The target was a MoaD/ThiS family protein from a Chloroflexota bacterium, possibly a single domain of it.

Target sequence: MSISLHLYGTIAQHAGGKHIATLTIPLEGTTTVRELLARFSIPPEETGLVFINAVLHDLPGLHLSLDDPVHDGDHVGIFAADYVWPYQYRGGAPMSSKLAAYTQTHDYLRHRPREAQ

Starting nanobody, numbered sequentially along the chain: QVQLVESGGGLVQAGDSLRLACAASGITSSILIMGWFRQAPGKEREYIARIITADGRAYYADSVKGRYTISRDNAKNTAYLQMNSLKPEDTANYYCAAKILFPYGRYVDLETYWGQGTQVTVSS

The two are predicted to dock like this:
Amino acid sequence: MSISLHLYGTIAQHAGGKHIATLTIPLEGTTTVRELLARFSIPPEETGLVFINAVLHDLPGLHLSLDDPVHDGDHVGIFAADYVWPYQYRGGAPMSSKLAAYTQTHDYLRHRPREAQ
Amino acid sequence: QVQLVESGGGLVQAGDSLRLACAASGITSSILIMGWFRQAPGKEREYIARIITADGRAYYADSVKGRYTISRDNAKNTAYLQMNSLKPEDTANYYCAAKILFPYGRYVDLETYWGQGTQVTVSS
Repeated sequence: MSISLHLYGTIAQHAGGKHIATLTIPLEGTTTVRELLARFSIPPEETGLVFINAVLHDLPGLHLSLDDPVHDGDHVGIFAADYVWPYQYRGGAPMSSKLAAYTQTHDYLRHRPREAQ
Repeated sequence: QVQLVESGGGLVQAGDSLRLACAASGITSSILIMGWFRQAPGKEREYIARIITADGRAYYADSVKGRYTISRDNAKNTAYLQMNSLKPEDTANYYCAAKILFPYGRYVDLETYWGQGTQVTVSS
């Protein structure tokens, strides 16, 4: 059992990268995002965006994904909290159900219709 | 429609303080992070400071640590940069940036917006 783990920004230094680290990680039983971070001694407060299989699970400062499970064959991307400046998503990234619900129920994460042109 | 407008730049003497403001307008969505960058003539744009909206954590470049403070007024969608003990080498054009989240249903876009800059000149 294994996953593909991709670390971006300063947190990559915990895994020997400068700004990017890409690793194949063996899994032994059930693993969560929290447990992956602990494996590399990455404090959760240093993380921001989290993607699992191209689905967005977390945003900077929220830390909603920590108890989300990862499974065999997953592609997991974890960004340093502030490593968002060079990346843009304009084709729409899917969100996890938990994150999507969060963005609908919190005022500072209000929706703007894309076709309102 | 989204605009970032910097203000508070000017000409000051070494040792003086300035407070920059970056006001975001035209926003119907969340700002995840606001930050400040600067660019001196003939140099690459340099990161200075940033603040994360959700938890208020602030981060600083080593070159300005202890002299600059970033803060944010979430109600006004405005970030502030307090610059103390200014030196001639702080002379630069100062830019605000924001990373903005645009959710729609189960999907989201993430976009970066930049201001046009405000000039800070520090004379000896």

The site consisted mostly of loops. The binder's CDR1 and CDR2 faced target L59–G61, A81–W85 and Y108, while CDR3 ran along target Y87–M95, making backbone hydrogen bonds. All structures and outcomes here were computed, and none was measured in an experiment.

## Step 1: CDR1 and CDR3

S30N/Y107R was predicted to bind more tightly than the start and became the incumbent. Binder Y107 had lain against target G92–P94; arginine gave up P94 but hydrogen-bonded to the G92 backbone, whose exposed carbonyl could suit a long donor. In CDR1, N30 kept target Y108 and lost L109. The new bond may have helped, though the changes were not tested separately.

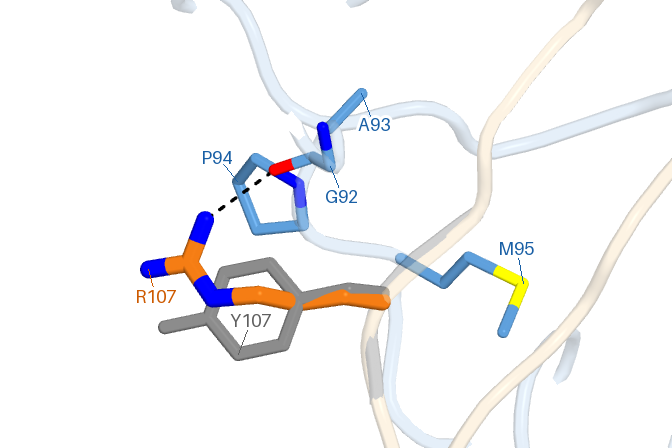
Y107R beside target G92–M95, with the old side chain gray, the new one orange and target residues blue. The close-ups each come from a single predicted structure, whose polar contacts are dashed; a bond that most other predictions lack is treated as absent in the text.

## Step 2: CDR2 and CDR3

A54D/Y104R was strongly disfavored by the calculation and was dropped. Binder A54 had touched target G61 and Y108; aspartate left G61, reached H106 and hydrogen-bonded to Y102. Binder Y104 had rested on target G92 and bonded to its backbone, whereas arginine found no lasting partner. Either new charge could have been costly, since charged groups give up water reluctantly.

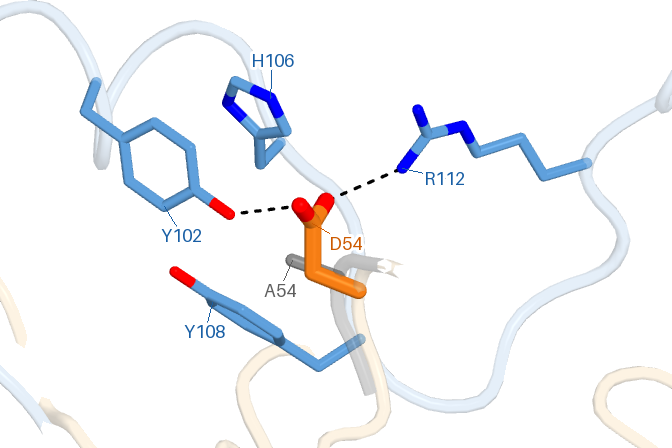
A54D near target Y102, H106 and Y108, with the old binder laid onto the new pose.

## Step 3: CDR2

R50N/I52V was expected to be a stronger binder and became the incumbent. Binder R50 had formed a salt bridge with target D82. Asparagine gave that up and hydrogen-bonded to target W85, while still packing against it. The smaller V52 kept target P60 and released A81. A short, neutral side chain may have fitted beside the tryptophan better than a long, charged one.

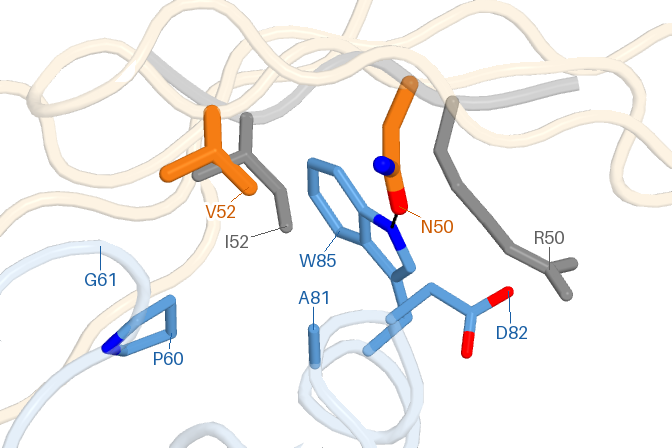
R50N/I52V with target P60, A81, D82 and W85.

## Step 4: CDR2 and CDR3

N50R/D109E was expected to hurt, so the incumbent stayed. The restored arginine reached the backbone of target D82 but lost the hydrogen bond to W85. Binder D109 had packed against target Y89 and R90 and bonded to the G92 backbone; glutamate only grazed G91 and G92. With the charge unchanged, the extra methylene probably spoiled the fit to this loop.

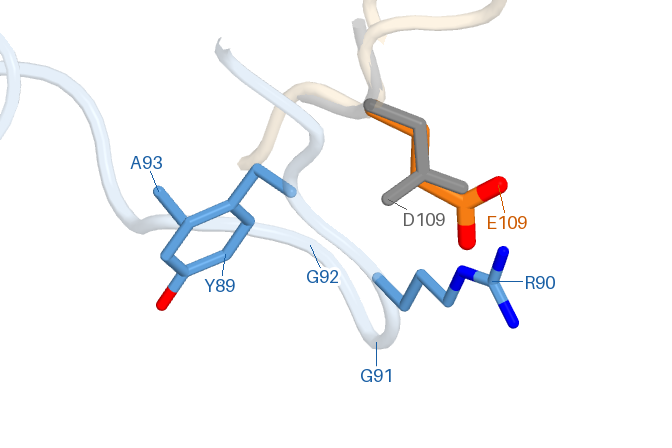
D109E beside target Y89–A93.

## Step 5: CDR1 and CDR3

L32Y/R106P made no clear difference to the prediction and was not kept. At binder position 32, tyrosine traded target L59 for Y108 while holding P60. P106 lost the arginine's hydrogen bond to target S97 but preserved the backbone bond to M95, which suggests that the main chain mattered more here than the side chain.

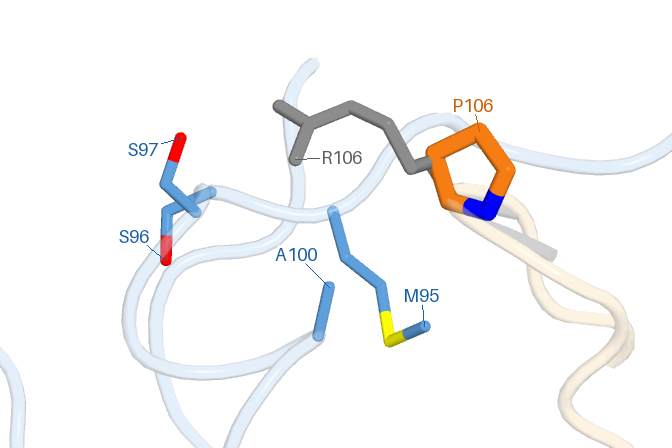
R106P beside target M95, S96 and S97.

## Step 6: CDR1 and CDR2

I33T/N50R was predicted to bind more weakly and was set aside. Binder I33 had spanned target P60, V84 and W85, but the smaller, more polar threonine retained only W85. R50 again forfeited the hydrogen bond to W85, and binder Y47 lost its contact with that ring, as in step 4. The repetition cast suspicion on arginine without clearing threonine.

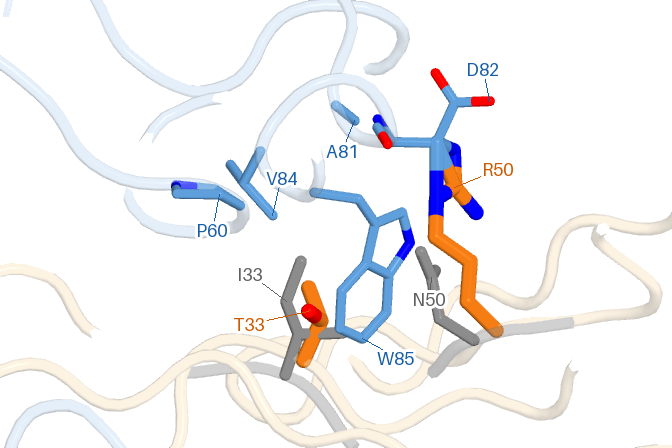
I33T/N50R with target P60, D82, V84 and W85.

## Step 7: CDR2 and CDR3

With D55S/R107E the calculation came out about level, and the incumbent remained. Binder S55 barely reached target G61, against which the aspartate had packed. E107 still lay on target G92 and A93 but lacked the arginine's backbone hydrogen bond. That bond and the positive charge looked dispensable, although new CDR1 contacts with target D107 and L109 may have compensated.

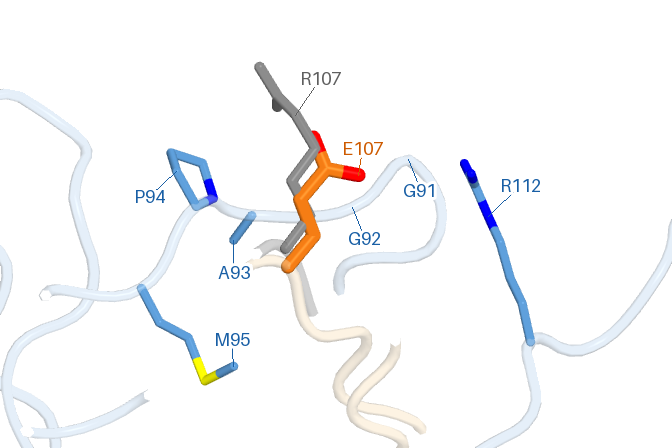
R107E beside target G91–M95 and R112.

## Step 8: CDR1

I31G/I33Q was expected to bind about as well as the incumbent and was not adopted. Binder I31 had had no steady partner, and glycine only brushed target Y108. Q33 kept target V84 and exchanged packing on P60 and W85 for a hydrogen bond to the A81 backbone. A neutral polar residue thus seemed tolerable here, perhaps because its amide found a partner.

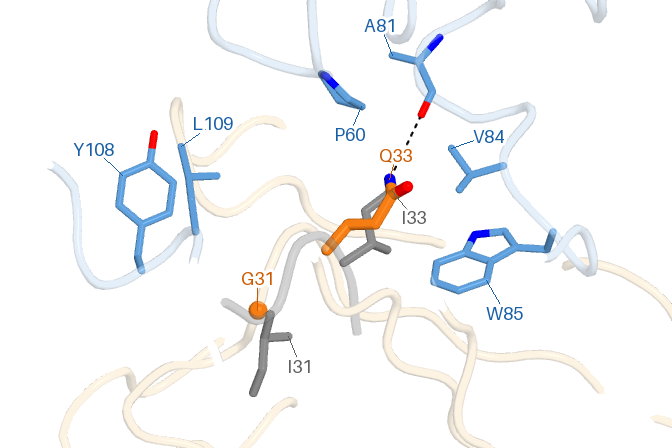
I31G/I33Q with target P60, A81, V84, W85 and Y108.

## Step 9: CDR1 and CDR3

S29E/R106V left predicted binding essentially unchanged, and neither change was carried forward. Binder residue 29 hardly met target R110 as either serine or glutamate, so the opposite charges made no salt bridge. V106, like proline earlier, lost target S97 and kept the backbone bond to M95, again pointing to an undemanding side-chain position.

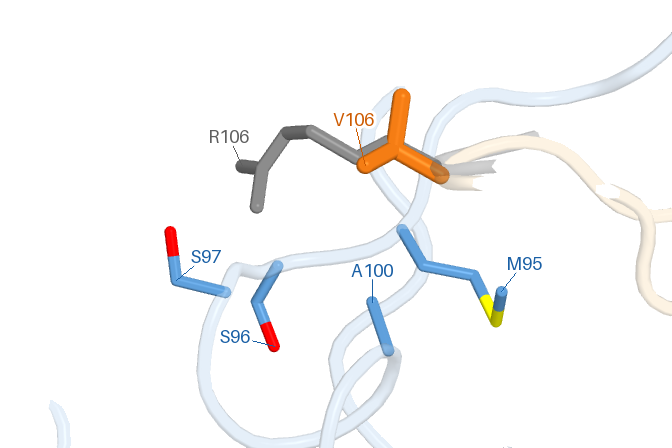
R106V near target M95, S96 and S97.

## Step 10: CDR1 and CDR2

G35V/Y59R was expected to be a much weaker binder and was discarded. Binder Y59 had covered target A81 and D82 and hydrogen-bonded to the E45 backbone; arginine kept only D82, forming a salt bridge. V35 pressed against target V84 and W85, where glycine had left room, and binder I33 and N50 lost their packing on W85. Crowding of the tryptophan and loss of the tyrosine were both plausible causes.

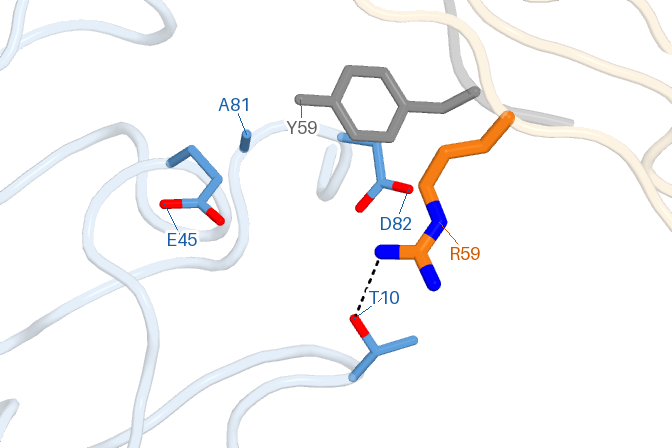
Y59R with target E45, A81 and D82.

## Step 11: CDR1 and CDR2

The calculation disfavored S29E/V52D, and the incumbent stood. Binder E29 stayed at the fringe, skimming target D107, Y108 and R110. D52 lost the valine's packing on target P60, and binder D55 came away from G61. Since S29E had been tolerated in step 9, the likelier cause was the carboxylate placed against a nonpolar proline ring.

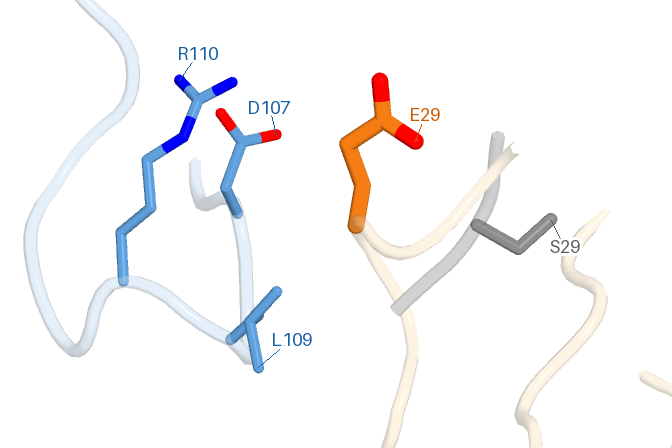
S29E near target D107, L109 and R110.

## Step 12: CDR1 and CDR3

I33V/R107G was expected to help and became the incumbent. Binder V33 kept target P60, V84 and W85 with one carbon fewer, while G107 nearly withdrew from target G92 and A93. Elsewhere, binder I27 gained target H111, S29 bonded to the D107 backbone, and L101 reached T103. The changed residues' own contacts did not explain the gain; less bulk may have let the loops settle.

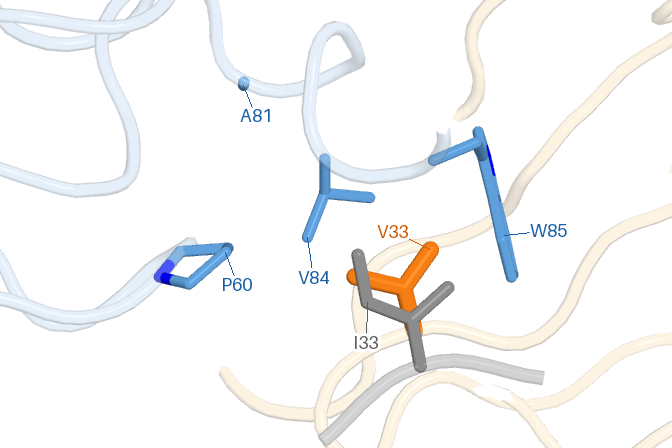
I33V with target P60, A81, V84 and W85.

## Step 13: CDR3

F102P/Y104R was predicted to weaken binding and was not retained. Binder F102 had lain against target H111, and Y104 against G91 and G92. Neither replacement held a steady contact, and the pose shifted, breaking CDR1 contacts with target D107 and H111. Proline may have reshaped the loop, while R104 again lacked a partner, as in step 2.

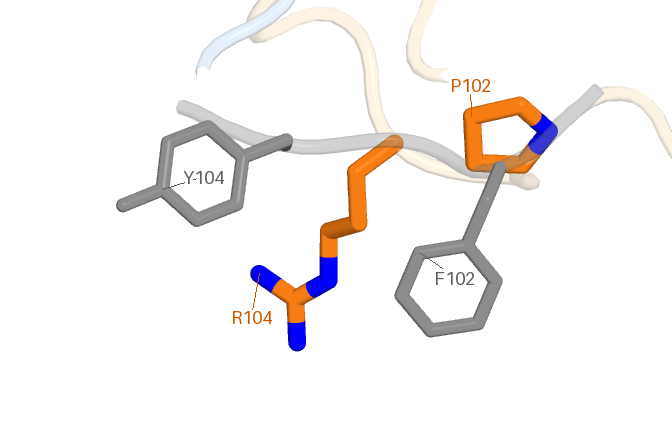
F102P/Y104R with the old binder laid onto the new pose and no target residue close enough to draw.

## Step 14: CDR3

F102W/Y104F was neither favored nor disfavored by the calculation, so the incumbent stayed. Both binder rings kept their predecessors' contacts, with W102 adding target R114 and F104 adding R114 and E115. The tyrosine hydroxyl appeared unnecessary, and reaching further into the target's polar tail brought no evident benefit.

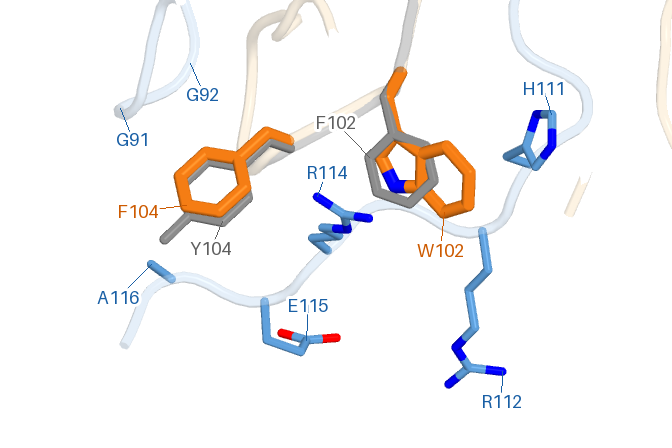
F102W/Y104F with target G91, G92, H111, R114 and E115.

## Step 15: CDR1 and CDR3

V33R/D109S was expected to hurt badly and was dropped. Binder R33 lost target P60 and bonded to the A81 backbone, as glutamine had, but brought a charge against V84 and W85. S109 hydrogen-bonded to the backbone of target Y89, R90 and G92, yet lost the G91 bond, the packing on Y89 and the negative charge near R90. Either a poorly solvated arginine or the missing carboxylate could account for the result.

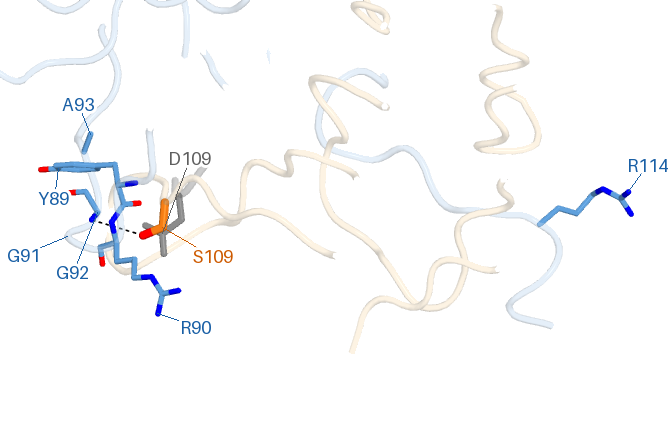
D109S beside target Y89–A93 and R114.

## Step 16: CDR2 and CDR3

Predicted binding for A54V/Y104S was comparable to the incumbent's, and the pair was not kept. Binder V54 touched target L62 in place of G61. S104 only skimmed target G91 and G92, and binder F102 and P103 lost H111. A ring at 104 therefore seemed optional, so the earlier setbacks with arginine more likely reflected its charge or length, or the accompanying changes.

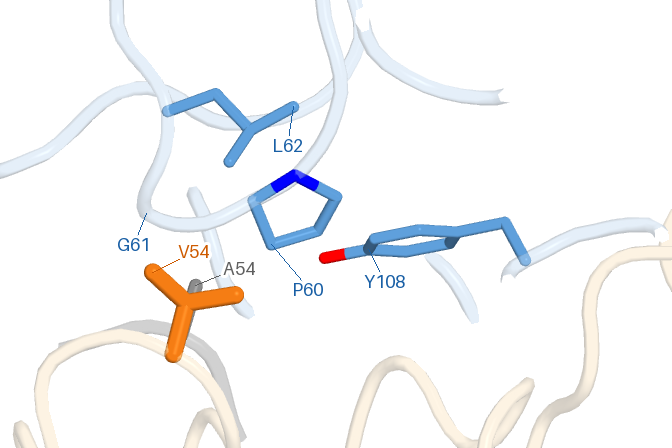
A54V with target P60, G61, L62 and Y108.

## What the target wants

The best design came from step 12 and carried S30N/I33V/R50N/I52V/Y107G. It was predicted to bind much more tightly than the start, with a confidently modelled interface.

Final sequence: QVQLVESGGGLVQAGDSLRLACAASGITSNILVMGWFRQAPGKEREYIANIVTADGRAYYADSVKGRYTISRDNAKNTAYLQMNSLKPEDTANYYCAAKILFPYGRGVDLETYWGQGTQVTVSS

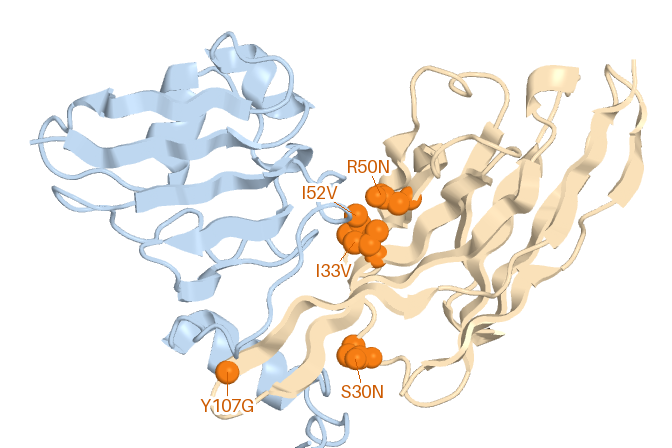
The whole final complex, with the target pale blue, the binder pale orange and side chains that differ from the start as orange spheres.

The predictions favored a close, uncrowded fit around target W85, which was surrounded by binder V33, F37, Y47, N50, A97, K99 and T112. They preferred a compact hydrophobic residue at binder 33, asparagine at 50 to hydrogen-bond with the tryptophan, and a nonpolar residue at 52 against target P60. Keeping binder G35 and Y59 was also favored.

Along the target's Y87–M95 loop, the modelled interface relied on backbone bonds from binder V108 and L110 and on the side chains of K99 and D109, with aspartate preferred to glutamate or serine. Binder 106 and 107 accepted varied side chains, and 104 accepted neutral ones. At the edge, binder N30 and F102 met target H111.

The calculation disfavored designs with arginine at binder 33, 50, 59 or 104, aspartate at 52 or 54, valine at 35 or proline at 102. Because changes came in pairs, these individual preferences remain inferences. Overall, the predictions favored small, mostly neutral side chains near target P60 and W85 over a salt bridge to D82.